# A nanobody against a YlxP-like protein

Let's begin with a histidine. It sits on a strand of our target, the YlxP-like protein from Candidatus Bipolaricaulota, and all three binding loops of the starting nanobody reach it. The structures and binding outcomes we will follow are computational estimates, and none has been measured.

Here is the target: MPVGVLQVRLRLPGPRTLKEKRSVVAPVLARARREFNVSAAELDSLDDPKSAVLGFACLSNARRHTDEVLMKLLDTLQGSRDYYIEGHNLSIL

And here is the starting nanobody: QLQLVESGGGLVQAGGSMRLSCAASRNVNLPYMGWHRQAPGKQRELVAKIVYGRINYADSVKGRFTISRDNTKNTVYLQMNSLKVEDTAVYYCAAGTEGSVNYYWGQGTQVTVSS

The two are predicted to dock like this:
């Protein structure tokens, strides 16, 4: 049964504190959960207000559908003005 | 170590065309190759990408720019038509591997569109 994992590295030019970072990151995670029905969390760079690694997981009975959901999520994330994506990794397990 | 080398930038008149190329120094699997740009005083932004064969464009370039990839060389191209002054920027090639969340970045090539 395929599980898809998308990781993204964000650069956040605005935040100077972890509280300000949370104001940018938390809505991103919430939107992903709501619109794409994925599990979502910040995975790394937790102590850096200028950077975040986010992870998203999607379960489907078809590898191609899992890939499409995560690819659409990636496209949606790349439209933001509050950060830009410095990297991503997509894996189907 | 993967290196990306951009070429093809320069000066062009508005309405003109230009083609950018980016070659990866190694023939490894690159699920992601794409073009980003940074105009003076602005943040870097996505222009076009190919991710596992799927192509996407920023809204500001749709219909004018075309990204393509040579499957045999890990080389990505950006054909830019109907250029506008607001397309003036440094254009960066980016590539992603299966083993890292971080992109590899080229040094950038200047594109200047004059009126």
């Amino acid at each position: 049964m395929p599980v898809g994992v998308l990781q993204v590295r964000l650069r956040l030019p605005g935040p100077r504190t972890l509280k300000e970072k949370r104001s940018v990151v938390a809505p991103v995670l919430a939107r992903a959960r709501r619109e794409f029905n994925v599990s979502a969390a910040e995975l790394d760079s937790l102590d850096d207000p200028k950077s975040a690694v986010l992870g998203f997981a999607c379960l489907s009975n078809a590898r191609r559908h899992t890939d499409e959901v995560l690819m659409k999520l990636l496209d949606t994330l790349q439209g933001s003005r509050d950060y830009y994506i410095e990297g991503h990794n997509l894996s189907i397990l | 170590q993967l290196q990306l080398v951009e070429s093809g930038g320069g000066l062009v008149q508005a309405g003109g065309s230009m083609r950018l190329s980016c070659a990866a120094s190694r023939n490894v699997n690159l699920p992601y190759m794409g073009w980003h740009r940074q105009a003076p005083g602005k943040q870097r932004e996505l222009v076009a990408k190919i991710v596992y064969g799927r192509i996407n464009y920023a809204d500001s370039v749709k219909g004018r720019f075309t990204i393509s990839r040579d499957n045999t060389k890990n080389t990505v191209y950006l054909q830019m038509n109907s250029l506008k002054v607001e397309d003036t920027a440094v254009y960066y090639c980016a590539a992603g591997t299966e083993g890292s969340v971080n992109y590899y970045w080229g040094q950038g090539t200047q594109v200047t569109v004059s009126s």

Numbering runs sequentially along each chain, rather than by an antibody scheme, and our histidine is the target's His88. The binder's CDR3 pairs with its strand, CDR1 leans on the histidine itself, and CDR2 extends to a target helix carrying Met71 and Asp75. Every mutation is in the binder, and each variant is built on and compared with the best design so far, the baseline.

1. We start in CDR3 with Thr97Asp and Asn102Gln. The backbone of Thr97 hydrogen-bonds to target Asn89, and Asn102 bonds to target Arg9. The predicted call is much weaker binding. No reliable pose emerges, and we cannot separate the effect of the added charge from that of the longer amide.

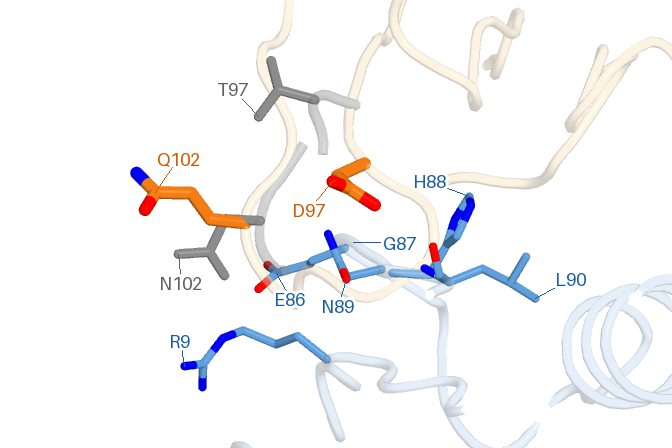
Asn102Gln and Thr97Asp are overlaid on the baseline pose, with old side chains gray, new ones orange, and target residues, including Arg9 and Asn89, blue. Each close-up shows one of several predicted models, with close polar atoms joined by dashes; the description keeps to bonds found in a majority of the models.

2. Next come Val51Tyr and Thr97His. Val51, in CDR2, rests against target Met71 and His88, while Thr97 has its backbone bond to target Asn89. Against the baseline, the pair sharply lowers predicted affinity. The binder's placement is uncertain; a tyrosine may crowd the valine's space, but either mutation could be responsible.

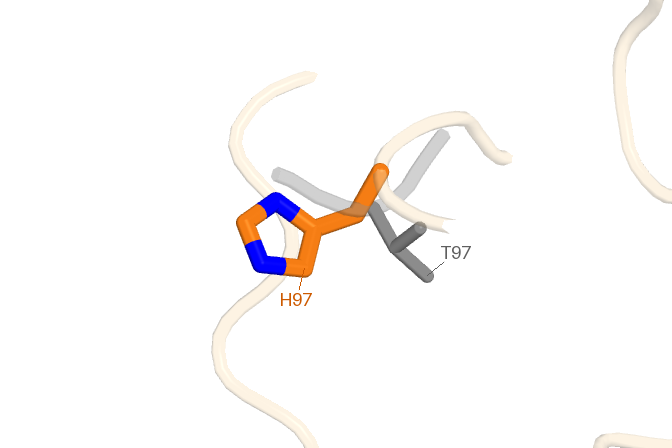
Thr97His is overlaid on the baseline pose, with no target residue near enough to draw.

3. Now take Tyr32Arg and Arg54Gly. Tyr32 is CDR1's contact with target His88, and Arg54, in CDR2, lies against target Met71. According to the model, binding decreases greatly. There is no dependable pose to inspect, though losing an aromatic ring and an entire side chain plausibly costs packing.

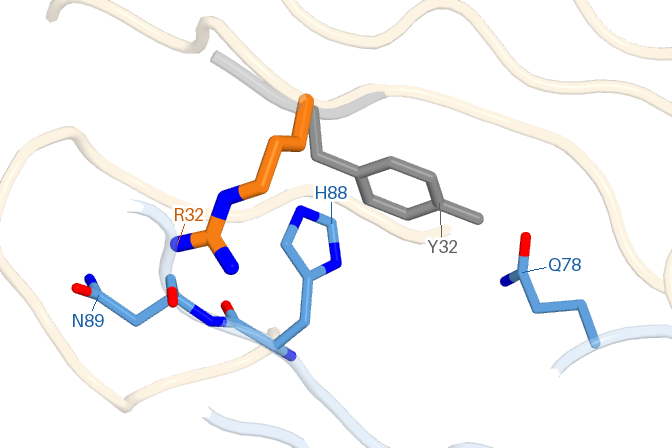
Tyr32Arg is overlaid on the baseline pose near target Gln78, His88 and Asn89.

4. Back in CDR3, we have Glu98Arg and Val101Thr. Glu98 bonds through its backbone to target Asn89. Val101 nestles against target Gln7, Val8 and His88, pairing backbones with the histidine. In this model, the variant appears worse at binding. Its contacts are unresolved, leaving both the charge reversal and the new hydroxyl as suspects.

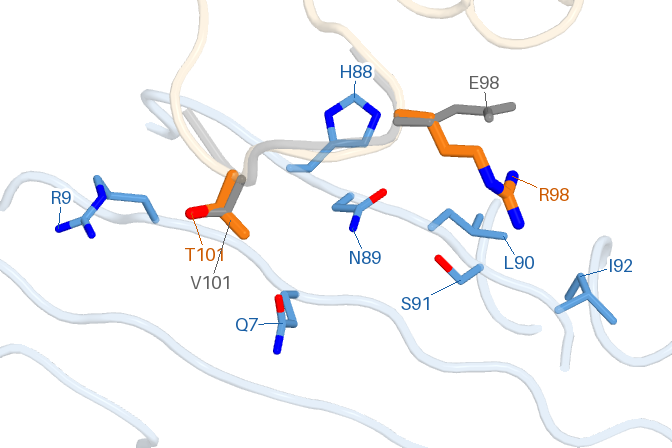
Val101Thr and Glu98Arg appear with target residues including Gln7, Arg9, His88 and Asn89.

5. Tyr32Gln alone replaces the ring lying on target His88 with a flexible amide. The prediction is reduced binding. We have no trustworthy pose, but a reasonable inference is that the histidine prefers a broad aromatic neighbor to a slender polar one.

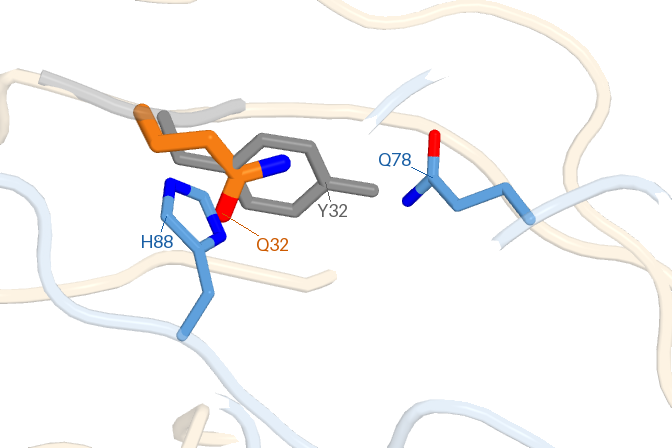
Tyr32Gln is shown beside target Gln78 and His88.

6. What about Val101Thr by itself? The valine touching target Gln7, Val8 and His88 trades a methyl for a hydroxyl. Predicted affinity falls far below the baseline, and the binder cannot be placed reliably. Since the shapes are so similar, burying a polar group is the likely cost. Why the loss is milder alongside Glu98Arg remains unexplained.

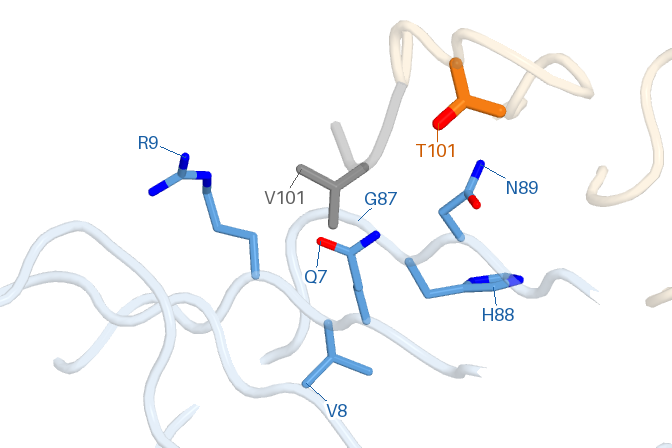
Val101Thr is overlaid on the baseline pose near target Gln7, Val8, Arg9 and His88.

7. This variant combines Tyr52Ile and Tyr103Asn. Tyr52, in CDR2, touches target Leu90 and hydrogen-bonds to its backbone. Tyr103, in CDR3, lies along the target strand from Ile85 to His88, pairing backbones with Glu86 and hydrogen-bonding to His88. The model shows a large decrease in binding. No clear pose remains, perhaps because the smaller side chains cannot cover what the rings do.

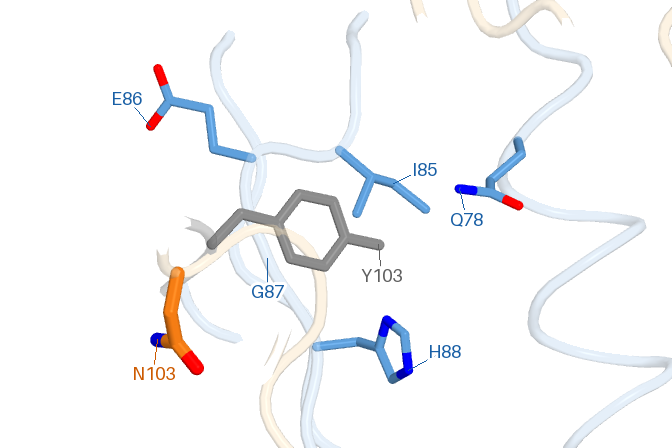
Tyr103Asn is overlaid on the baseline pose beside target Gln78 and Ile85 through His88.

8. Consider Val51Leu with Asn102Asp. The valine contacts target Met71 and His88, and the asparagine bonds to target Arg9. The modelled binder comes out far worse at binding. An aspartate near an arginine sounds attractive, but without a credible pose, contacts cannot explain this result or tell us which mutation causes it.

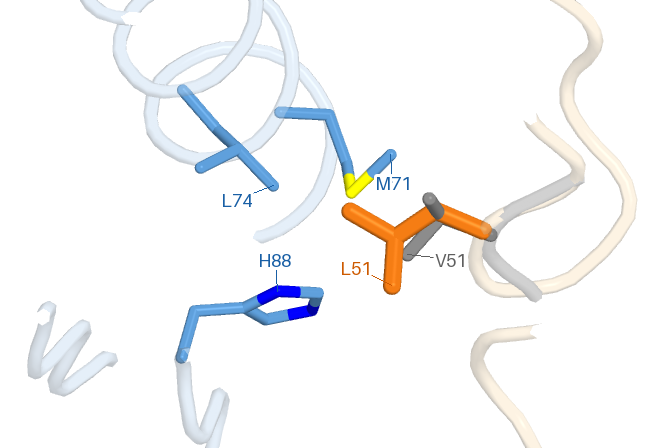
Val51Leu is overlaid on the baseline pose near target Met71, Leu74 and His88.

9. Tyr52Arg changes the CDR2 residue that leans on target Leu90 and bonds to its backbone. The predicted call is much stronger binding. Arginine preserves those interactions and adds a salt bridge to Asp67 on the target helix. Its long stem can probably stand in for the ring while its charged tip reaches the acid. We carry Tyr52Arg forward as the new baseline.

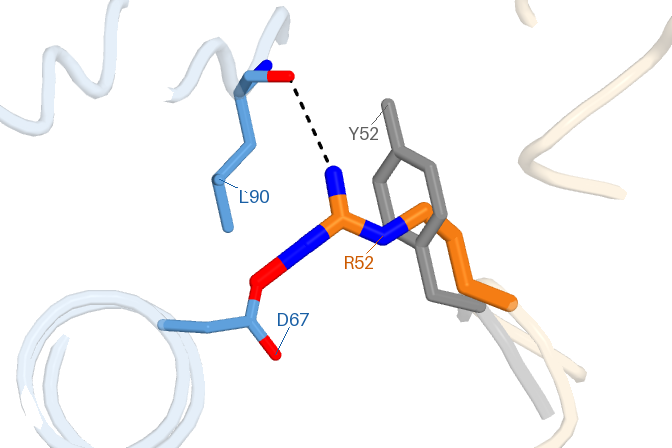
Tyr52Arg is shown with target Asp67 and Leu90.

10. Val101Asn puts an amide where valine meets target Gln7, Val8 and His88. Relative to our new baseline, computed affinity drops steeply. The pose is uncertain, but as with threonine, the result suggests that this patch wants a nonpolar side chain.

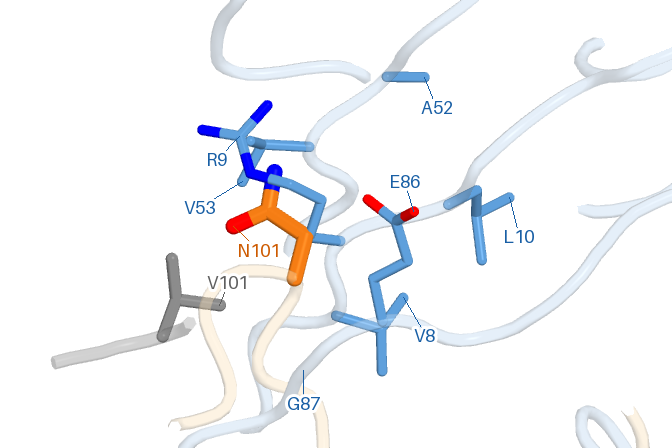
Val101Asn is overlaid on the baseline pose among target residues including Val8, Arg9 and Gly87.

11. Next are Arg54Tyr and Tyr103Phe. In this baseline, Arg54 touches target Met71 and also forms a salt bridge with target Asp75, while Tyr103 still bonds to target Glu86 and His88. According to the model, binding decreases. Tyr54 keeps the methionine contact without the salt bridge, and Phe103 stays against the strand without the hydrogen bonds. Packing survives, so the lost polar interactions, at either position, are the likely cause.

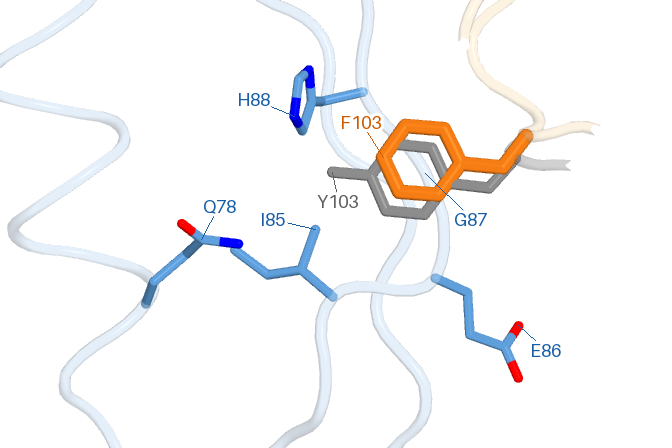
Tyr103Phe appears beside target Gln78 and Ile85 through His88.

12. Tyr103Leu, on its own, replaces the ring covering target Glu86, Gly87 and His88. In this model, it leaves the binder much worse at binding, with no settled pose. Being hydrophobic is apparently not enough here: leucine offers neither a flat face for the strand nor a hydroxyl for the histidine.

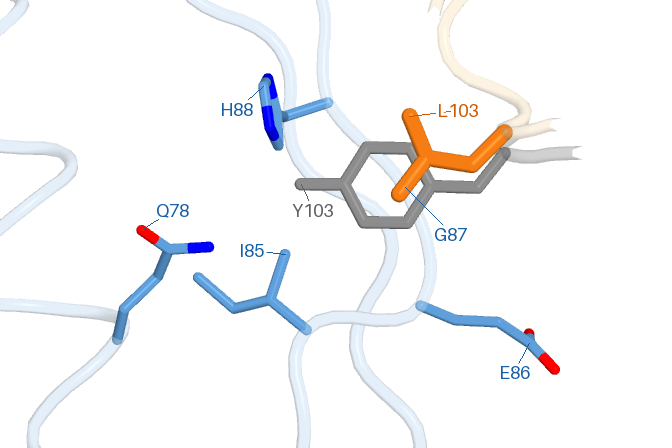
Tyr103Leu is shown with target Gln78 and Ile85 through His88.

13. Now pair Arg54Leu with Val101Ile. Arg54 engages target Met71 and Asp75, and Val101 sits against target Gln7, Val8 and His88. The prediction is weaker binding. Ile101 keeps the valine's contacts and also reaches target Arg9, while Leu54 keeps only the methionine. Elsewhere, binder Leu46 and Tyr103 pick up target Gln78 and Ile85, respectively, and binder Val51 leaves the histidine. The missing salt bridge, as in variant 11, may outweigh the added packing, though it is not isolated.

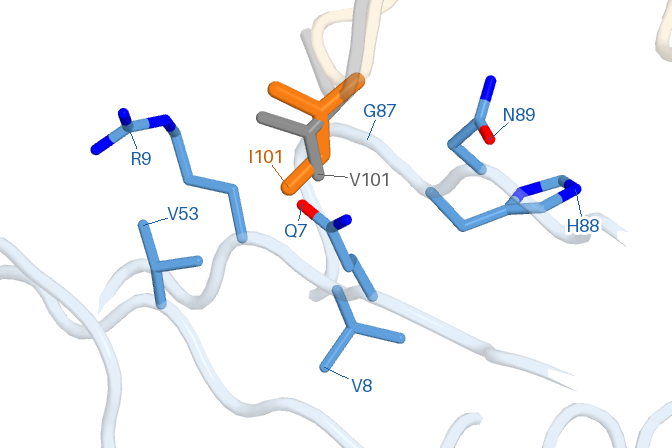
Val101Ile appears among target residues including Gln7, Val8, Arg9 and His88.

14. Asn102Glu places an acid at the position that hydrogen-bonds to target Arg9. Predicted affinity stays about at baseline, and the mutation is not kept. The glutamate does lie against the arginine and form a salt bridge. Perhaps the cost of ordering a longer side chain and stripping away its water cancels the gain.

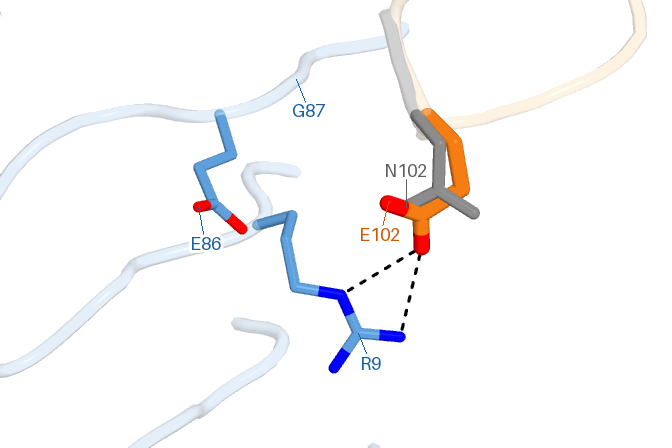
Asn102Glu is shown with target Arg9, Glu86 and Gly87.

15. Arg52His changes the residue that links target Asp67 and Leu90. The model has binding decreasing. His52 loses those partners and rests on target Met71 instead, while binder Leu46 gains contact with target Gln78. Shorter and mostly uncharged, histidine probably cannot span the same gap.

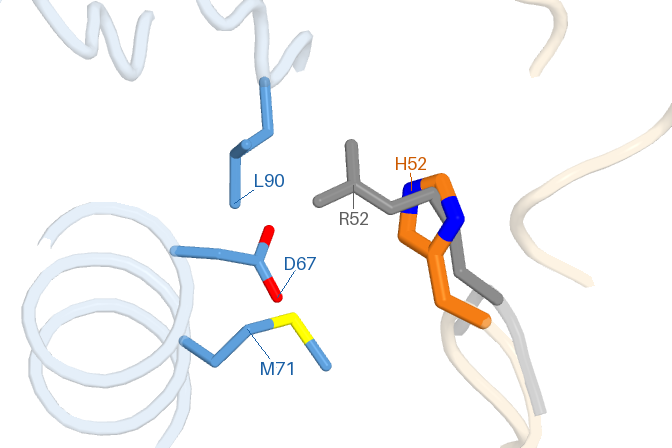
Arg52His appears with target Asp67, Met71 and Leu90.

16. Tyr103Thr exchanges the tyrosine along target Glu86 to His88 for a strand-friendly residue that also bears a hydroxyl. The modelled binder appears far worse at binding, and its position is unresolved. A hydroxyl so close to the backbone presumably lacks the reach of one on a ring.

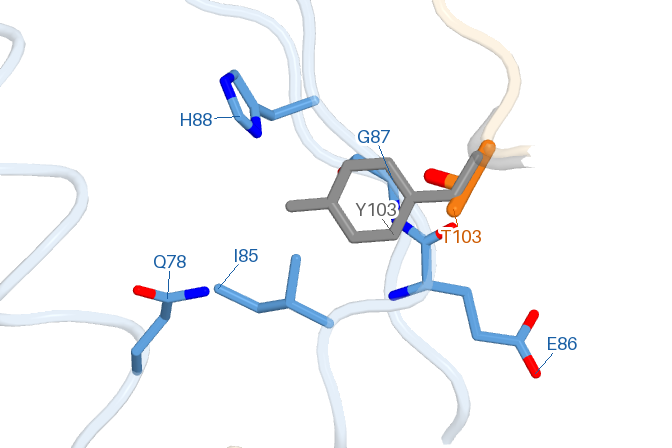
Tyr103Thr is overlaid on the baseline pose beside target Gln78 and Ile85 through His88.

17. Here Val51Leu comes with Glu98Pro. Val51 touches target Met71 and His88, and Glu98 makes a backbone bond to target Asn89. The predicted call is essentially no change in binding, so the baseline stands. Leu51 keeps the methionine but loses the histidine, and binder Leu46 meets target Gln78. Pro98 retains the backbone bond, which suggests that this bond does not depend on the glutamate side chain.

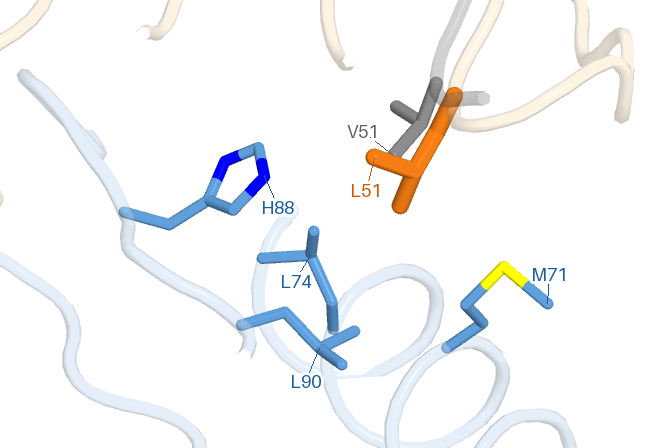
Val51Leu is shown with target Met71, Leu74, His88 and Leu90.

18. Ser100Glu and Asn102Asp add negative charge to CDR3. Ser100 only grazes target His88 and Asn89, and Asn102 bonds to target Arg9. Against the baseline, the pair raises predicted affinity, and both are carried forward. Glu100 remains peripheral, while Asp102 forms a salt bridge with the arginine. The backbone bond to target Asn89 passes from binder Glu98 to Gly99, and binder Val101 shifts its packing from target His88 to Arg9. The short acid may suit this geometry, but we cannot credit it alone, especially as it is also present in variant 8, on a different background.

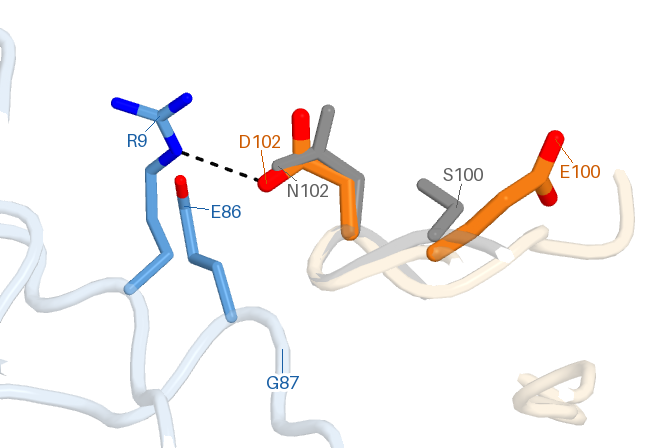
Asn102Asp and Ser100Glu appear with target Arg9, Glu86 and Gly87.

19. Asn56Lys introduces a positive charge at a CDR2 position that just brushes target Asp75. According to the model, binding decreases greatly. The lysine finds no steady partner and the pose shifts: binder Val51 loses target His88, and binder Arg52 loses its bond to target Leu90. Repulsion from the binder's own Lys49 and Arg54, already paired with that aspartate, is one possible reason.

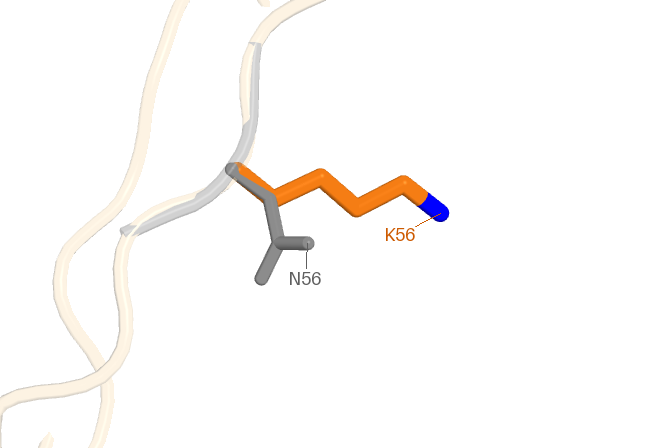
Asn56Lys is shown with the baseline binder overlaid on the variant's pose and no target residue near enough to draw.

The best design overall is therefore variant 18, carrying Tyr52Arg, Ser100Glu and Asn102Asp. It is predicted to bind far better than the starting nanobody, and its interface is modelled with confidence.

Here is its sequence: QLQLVESGGGLVQAGGSMRLSCAASRNVNLPYMGWHRQAPGKQRELVAKIVRGRINYADSVKGRFTISRDNTKNTVYLQMNSLKVEDTAVYYCAAGTEGEVDYYWGQGTQVTVSS

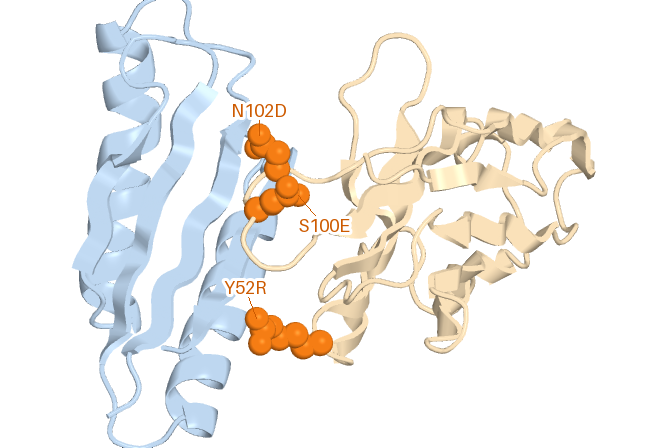
The whole final complex has the target in pale blue, the binder in pale orange, and the side chains from Tyr52Arg, Ser100Glu and Asn102Asp as orange spheres.

So what does this target want? The predictions favor a CDR3 that pairs backbones with target Glu86 and His88, with a compact nonpolar valine at binder position 101 and tyrosine, supplying both ring and hydroxyl, at 103. They also favor binder Asp102 facing target Arg9, at least in the company of Glu100. Around the histidine, the best model keeps the binder's aromatic Tyr32 and small hydrophobic Val51.

In CDR2, the predictions favor precisely placed positive charge. Arginine at 52 gives the clearest computed gain, although the final model shows only its bond to the backbone of target Leu90, without the earlier bridge to Asp67. Binder Lys49 and Arg54 pair with target Asp75. The framework takes part too, though it is never varied: binder His36, Arg44 and Trp105 meet target Tyr84, and binder Leu46 meets target Gln78.

The predictions argue against polar residues at 101, against removing the ring at 32 or 103, against histidine at 52 or lysine at 56, and, more tentatively, against giving up arginine at 54.